# Reshaping a nanobody against ribonuclease VapC

Our target is ribonuclease VapC, from the Terrabacteria group: MSLLADTSGVLVLLDADHALHHAARSLLEREVLIVPSSILGEVDYLANARLGAQTARAFLEDTVTGAYDFVQVELEDMRRALALMQQYRDAHIGFVDASIVALAERYRLRRILTLDSRHFSLFRPAGLGHLELLP

Our starting nanobody, numbered sequentially along its chain, is: DVQLQESGGGLVQAGGSLRLSCAASGSVDDFRFMGWWRQAPGKEREFVARISKKGTTRLADSVKGRFTISIDSAENTLALQMNRLKPEDTAVYYCFAYNLRAYWGQGTQVTVSS

Predicted starting complex, target first:
């Protein structure tokens, strides 16, 4: 079983003081966390700003050592993300959210670790129906 | 299509040891993760252990310190070494392999008598 993460989902995992931290951590007992390449810059920036440099480095270490599964956003995914951003332009969907949906479509990954339920609930990914948003 | 076959299950006295093996029809190096789940009678299937392609391991709290998971690339097998077995470890143990989707074996019975 697997969870595709966005930035907010990763930050909850990293922040021991967050109200949903333990709920998110308990999912990793049963799930493989998938880190898309498109969130790395935002996670690094926000983790440094909010949680400290040691925490930001620990996240990258877990990703590079294979504690998390890492998936590249390819040009194919970027083309699909642009189409999604156009389709949902009234909701002001950004590239990172659209790239996660593009990966969800390509790999048939229904389950998303996120706190951004409003944006992700709007998507109807090709071939998947609705995304399952967790925690 | 990926085929997984468990072996090494059986009956053992409490405090004893067993080693489970899982053979894959493809290379074990092609999976991002491999692991073990178990299902006791009347219970839901539960996570036991997983290992990443890079060797990072995760074990359930209930088995930490007693079980060890490993991949032998030369033998093309996943293994679970189970030490200090307890009656509550009695279950069907399933091998799984993961490459963005999960593949499951048929299971092997482990029975720990008191």
């Amino acid at each position: 079983m697997s969870l595709l993460a966005d930035t907010s989902g990763v930050l909850v995992l990293l922040d021991a003081d967050h109200a949903l931290h333990h709920a998110a951590r308990s999912l990793l007992e049963r799930e493989v966390l998938i880190v898309p390449s498109s969130i790395l810059g935002e996670v690094d920036y926000l983790a440094n700003a909010r949680l400290g440099a040691q925490t930001a480095r620990a996240f990258l270490e877990d990703t590079v050592t294979g504690a998390y599964d890492f998936v590249q956003v390819e040009l194919e995914d970027m083309r699909r993300a642009l189409a999604l951003m156009q389709q949902y332009r009234d909701a002001h969907i950004g590239f990172v959210d659209a790239s996660i949906v593009a990966l969800a479509e390509r790999y048939r990954l229904r389950r998303i670790l996120t706190l951004d339920s409003r944006h992700f609930s709007l998507f109807r990914p090709a071939g998947l129906g609705h995304l399952e948003l967790l925690p | 299509d990926v085929q997984l076959q468990e072996s090494g299950g059986g009956l053992v006295q409490a405090g004893g040891s067993l080693r489970l093996s899982c053979a894959a029809s493809g290379s074990v190096d092609d999976f991002r993760f491999m692991g073990w789940w178990r299902q006791a009678p009347g219970k839901e299937r539960e996570f036991v252990a997983r290992i990443s392609k890079k060797g990072t391991t995760r074990l359930a709290d209930s088995v930490k310190g007693r079980f060890t998971i490993s991949i032998d690339s030369a033998e093309n097998t996943l293994a679970l070494q189970m030490n200090r077995l307890k009656p509550e470890d009695t279950a069907v143990y399933y091998c799984f392999a993961y490459n963005l989707r999960a593949y499951w074996g048929q299971g092997t019975q482990v029975t720990v008598s008191s």

Every structure and outcome here is computed, with no affinity measurement behind it.

## 1. T56A

We begin with T56A in CDR2, and the ranking hardly moves. The binder's Thr56 hydrogen-bonds to the backbone of target Thr65 and rests against Ala67. Alanine keeps only the packing, but binder Ser52 gains a bond to the backbone of target Gly66, which may compensate. We keep the starting design as the parent sequence.

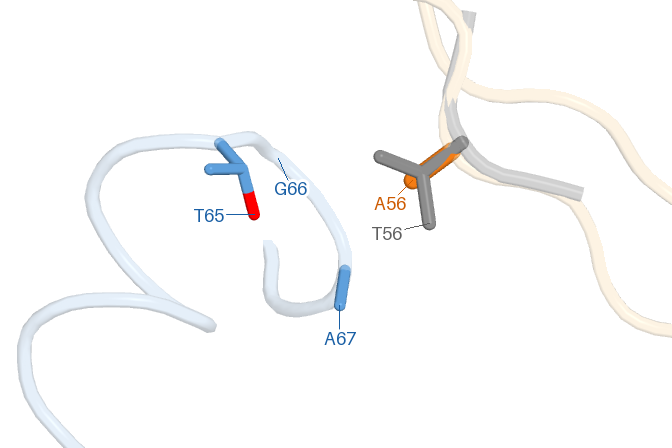
T56A, with the old side chain in gray, the new one in orange, and target Thr65, Gly66 and Ala67 in blue. Here and below, any dashes link polar atoms that lie close in one sampled model; the text follows the consensus of the predictions, so the two can differ.

## 2. L100F

L100F, in CDR3, is predicted to bind better. Leucine touches only the target's Tyr107, whereas phenylalanine also reaches Ile34, Val71 and Leu109. The larger ring seems to cover this hydrophobic patch more fully, although binder Tyr98 loses contact with target Val32. Phe100 joins the parent sequence.

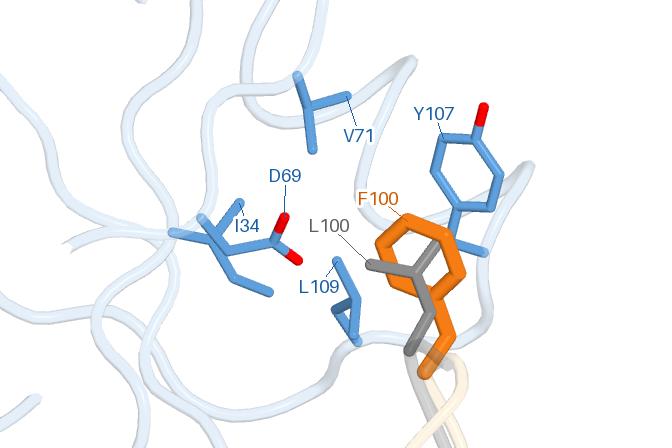
L100F beside target Ile34, Val71, Tyr107 and Leu109.

## 3. K54L

Back in CDR2, K54L ranks about level with the parent sequence. Lysine hydrogen-bonds to the backbone of target Val64 and leans on Thr65. Leucine retains just the Thr65 contact, while binder Phe96 picks up target Met1. It looks like an even trade, and we leave it aside.

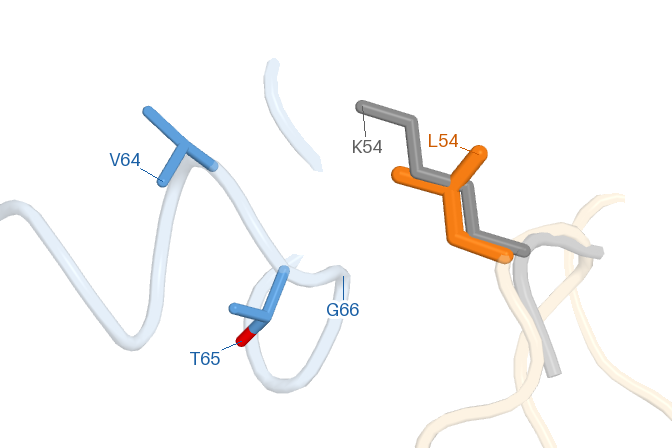
K54L near target Val64, Thr65 and Gly66.

## 4. R32Y, F33W and F100N

Now take R32Y and F33W in CDR1, together with F100N. The calculation strongly disfavors them. In the parent sequence, Arg32 forms a salt bridge with target Asp69, binder Phe33 lies against target Val32 and Asp69, and Phe100 covers the hydrophobic patch. The variant cannot be placed reliably, so we have no new contacts to read. Losing the charge or the CDR3 ring could matter, as could extra bulk at position 33.

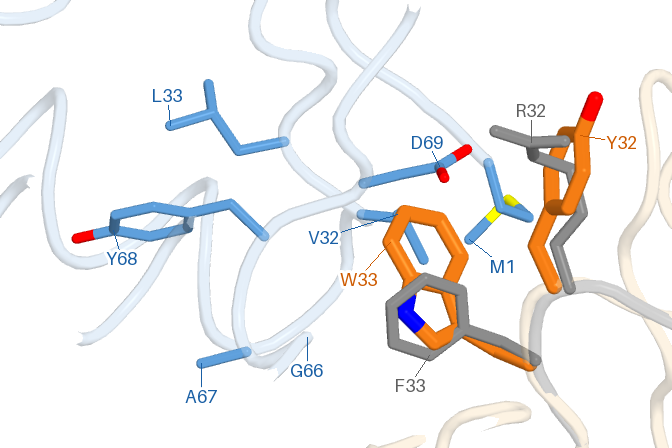
F33W and R32Y laid onto the earlier design's pose, near target Val32, Tyr68 and Asp69.

## 5. Y98K and F100D

The CDR3 pair Y98K and F100D underperforms in silico by a wide margin. Binder Tyr98 normally touches and hydrogen-bonds to target Ser2, while binder Phe100 sits on nonpolar surface. With both rings replaced by charges, no convincing complex emerges. Charged groups are costly to pull out of water, a plausible explanation, though we cannot separate the two substitutions.

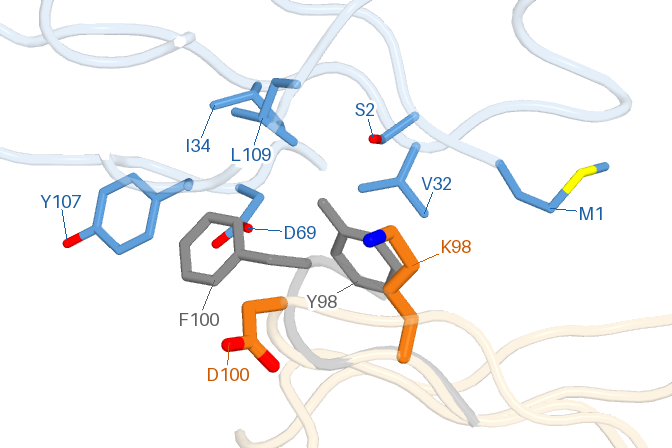
Y98K and F100D laid onto the earlier design's pose, with target Ser2, Ile34, Tyr107 and Leu109.

## 6. R50N, S52T and F100Q

This step combines R50N and S52T in CDR2 with F100Q, and it ranks far lower. Beforehand, binder Arg50 bonds to the backbone of target Leu28, and binder Ser52 only grazes target Thr65 and Gly66. Afterward, the binding geometry is uncertain. Asparagine may be too short to reach that backbone, and glutamine too polar for the hydrophobic patch.

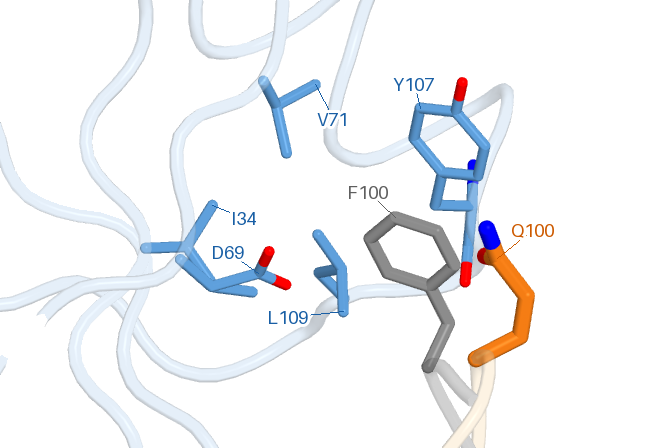
F100Q laid onto the earlier design's pose, facing target Ile34, Val71, Tyr107 and Leu109.

## 7. R32N

What about R32N alone? It is predicted to bind much worse. Arginine packs against target Asp69, pairs with its charge, and hydrogen-bonds to the backbone of Phe70. Asparagine, short and neutral, yields no dependable placement. Here we can assign the effect to one position, probably through lost reach and charge.

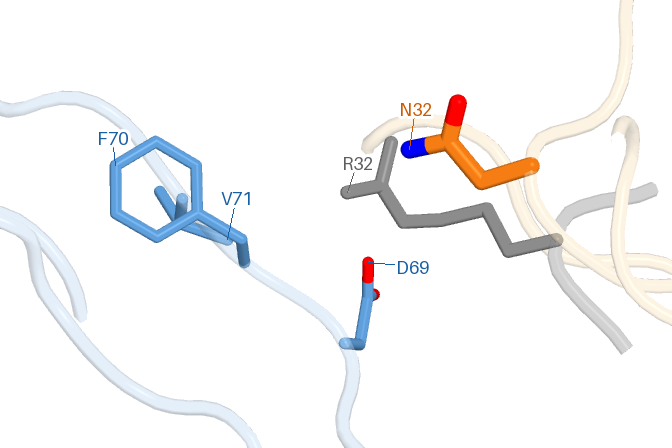
R32N beside target Asp69, Phe70 and Val71.

## 8. R32K

R32K is also heavily disfavored by the calculation. Lysine could in principle preserve the salt bridge to target Asp69, yet the variant finds no trustworthy fit. So charge alone appears insufficient. Arginine's flat guanidinium group donates hydrogen bonds in several directions, which may help it engage the target's Asp69 and Phe70 together.

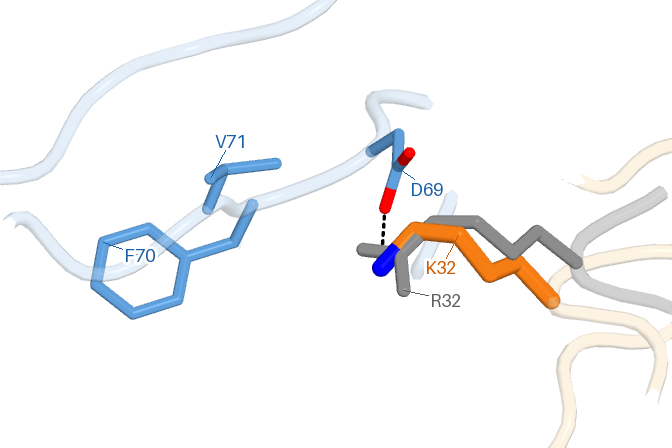
R32K beside target Asp69, Phe70 and Val71.

## 9. T56A

We revisit T56A, now with Phe100 present, and the prediction is essentially unchanged. The bond to target Thr65 disappears, alanine settles against Gly66 and Ala67, and binder Ser52 again bonds to target Gly66. The binder's Arg50 and Phe96 gain contacts with target Val32 and Met1, respectively, while its Phe33, Phe47 and Phe100 lose target Asp69, Glu29 and Ile34. These shifts apparently cancel, and the parent sequence stays.

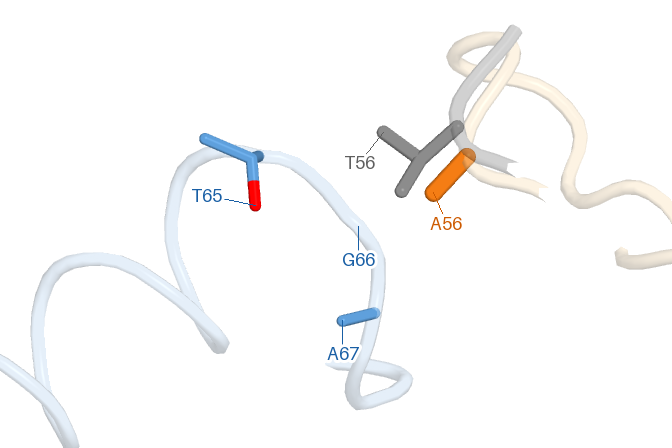
T56A against target Thr65, Gly66 and Ala67.

## 10. F33W, S52Y and Y98L

With F33W, S52Y and Y98L, the design ranks much lower. Two binder side chains grow: Phe33, already against target Val32 and Asp69, and Ser52, skimming target Thr65 and Gly66. Meanwhile, leucine lacks the hydroxyl of binder Tyr98, which contacts target Ser2. Crowding and lost contacts are both possible, but without a credible complex we cannot choose.

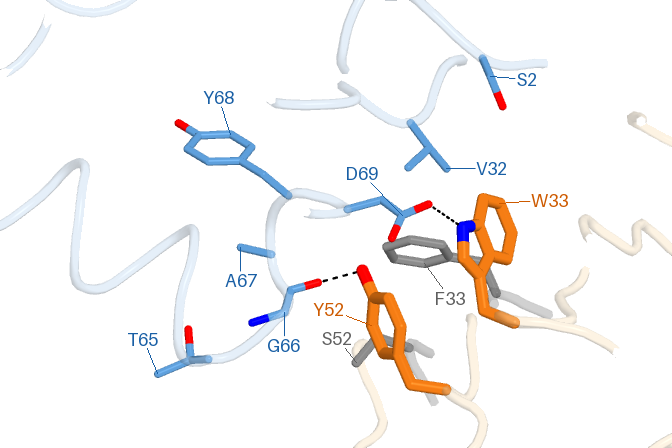
F33W and S52Y near target Val32, Thr65, Gly66 and Asp69.

## 11. R50Y, R58K and Y98W

The combination of R50Y, R58K and Y98W is computed to be highly unfavorable. It replaces the binder side chains that hydrogen-bond to target Leu28 and Ser2, while keeping a positive charge at CDR2 position 58, which sits near target Arg25 in the parent sequence. No reliable arrangement is predicted, so the contacts cannot tell us which change is responsible.

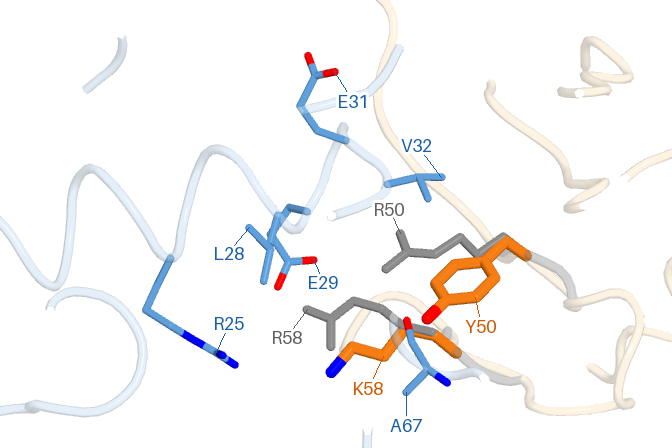
R50Y and R58K laid onto the earlier design's pose, near target Arg25, Leu28 and Glu31.

## 12. R32H, R58A and F100Q

Next come R32H, R58A and F100Q, which sharply underperform in silico. Alanine removes the like charge near target Arg25, but the binder also gives up the arginine that grips target Asp69 and the ring on the hydrophobic patch. Its placement becomes uncertain. Any relief from repulsion is presumably swamped by those losses.

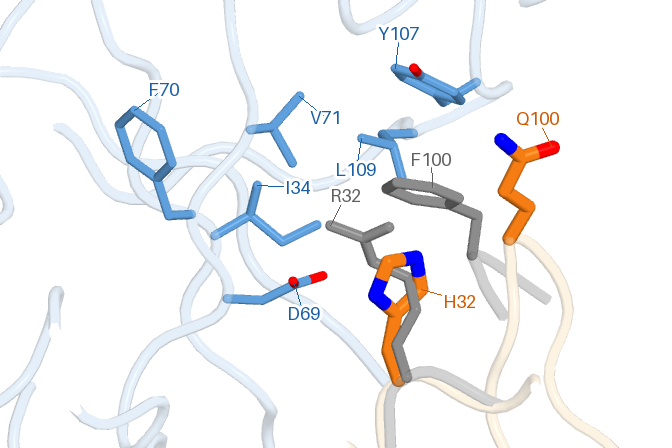
F100Q and R32H laid onto the earlier design's pose, with target Asp69, Phe70, Tyr107 and Leu109.

## 13. K54L, T56A and Y98W

Together, K54L, T56A and Y98W outperform the parent sequence in silico. Tryptophan gives up tyrosine's hydrogen bond to target Ser2 but spreads across Met1, Ser2 and Leu109. Binder Leu54 and Ala56 lose their predecessors' bonds to the target backbone and pack along target Thr65 to Ala67. The binder's Arg50, Ser52 and Phe96 make the same gains as in step 9, and its Phe100 loses target Ile34.

Since each CDR2 substitution is neutral alone, it is tempting to credit the broader ring. But we never see Y98W by itself, and the three may cooperate. We carry them all forward.

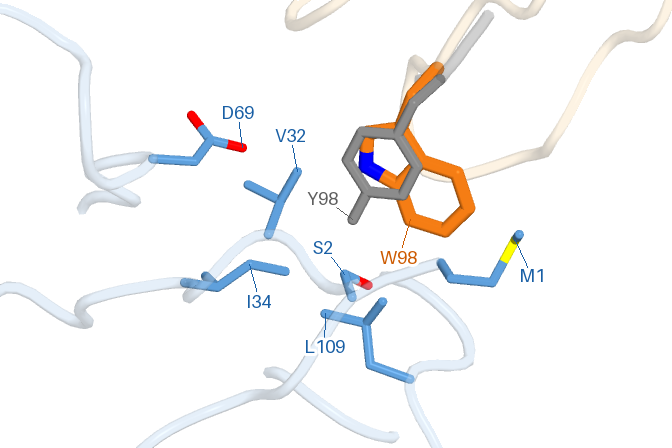
Y98W among target Met1, Ser2, Ile34 and Leu109.

## 14. R50K

R50K is predicted to bind worse. Arginine bonds to the backbone of target Leu28 and lies against Val32. Lysine bonds to the backbones of both Leu28 and Glu31, yet loses Val32. Notice that an extra hydrogen bond guarantees nothing: arginine's broad packing surface may be worth more here. We retain Arg50.

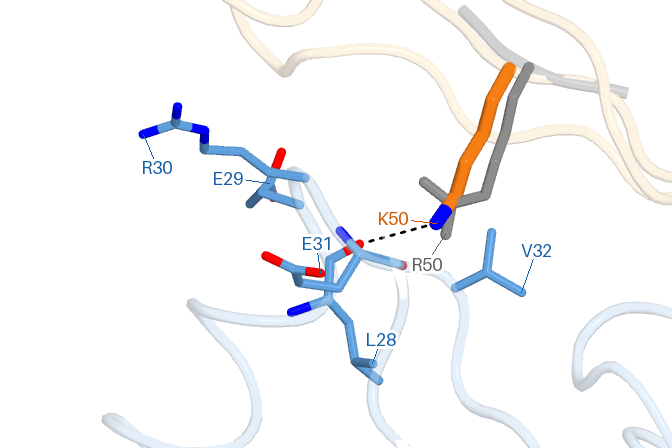
R50K near target Leu28, Glu31 and Val32.

## 15. R101E and A102E

The CDR3 substitutions R101E and A102E are favored by the calculation. Neither original residue has a lasting contact with the target. Now binder Glu102 packs against target Met1 and hydrogen-bonds to its backbone, while binder Trp98 gains target Ile34. Glu101 still makes no stable contact. The new hold on Met1 is a reasonable explanation, although the charge reversal at 101 could contribute. Both enter the parent sequence.

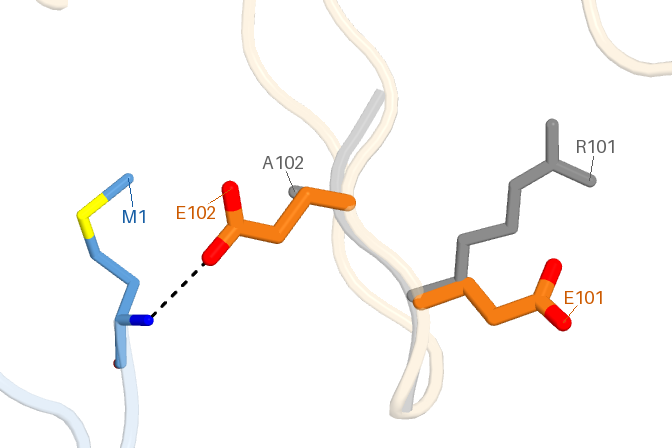
A102E and R101E with target Met1.

## 16. R32K

On this updated parent sequence, R32K ranks lower. This time we can inspect the contacts: lysine keeps the packing and salt bridge with target Asp69 but loses the bond to the Phe70 backbone. Binder Phe47 and Arg50 regain target Glu29 and Leu28, apparently without making up the difference. That supports our reading that arginine offers more than charge, and Arg32 stays.

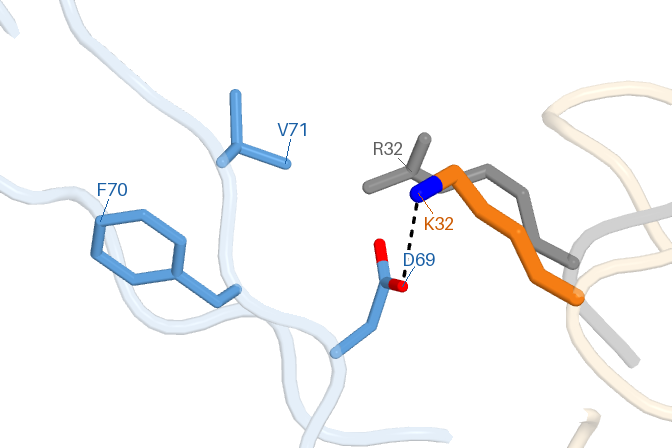
R32K facing target Asp69, Phe70 and Val71.

## What this target wants

Our best design comes from step 15 and carries K54L, T56A, Y98W, L100F, R101E and A102E: DVQLQESGGGLVQAGGSLRLSCAASGSVDDFRFMGWWRQAPGKEREFVARISKLGATRLADSVKGRFTISIDSAENTLALQMNRLKPEDTAVYYCFAWNFEEYWGQGTQVTVSS

It is predicted to bind far better than the starting nanobody, with moderate confidence in the modelled interface.

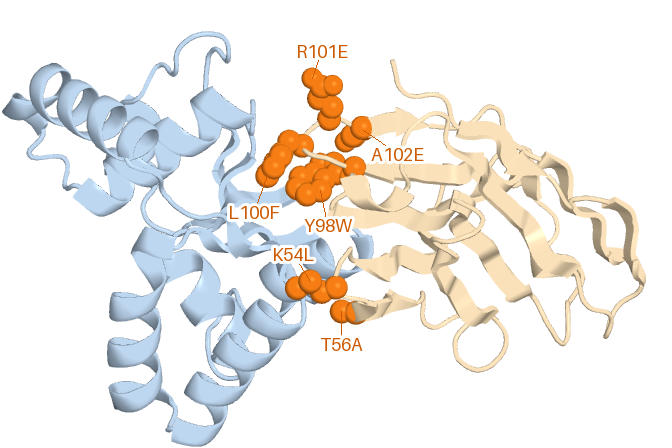
The final complex, with the target in pale blue, the binder in pale orange, and side chains that differ from the start as orange spheres.

So what do we take home? The predictions favor arginine at binder position 32, engaging target Asp69 and the Phe70 backbone, and at position 50, combining a backbone bond with packing against target Val32. They favor phenylalanine at binder position 100, over target Val71, Tyr107 and Leu109. Within combinations, they also favor tryptophan at 98 and glutamate at 102, near the start of the target chain. Binder positions 54 and 56 are more forgiving and accept leucine and alanine.

As for what to avoid, the calculations argue against replacing either arginine, even with lysine. Every variant with a polar or charged residue at 100, or tryptophan at 33, also ranks far lower, though always alongside other changes. Above all, the predictions favor a binder that keeps both arginines and lays aromatic CDR3 side chains across the target's hydrophobic patch.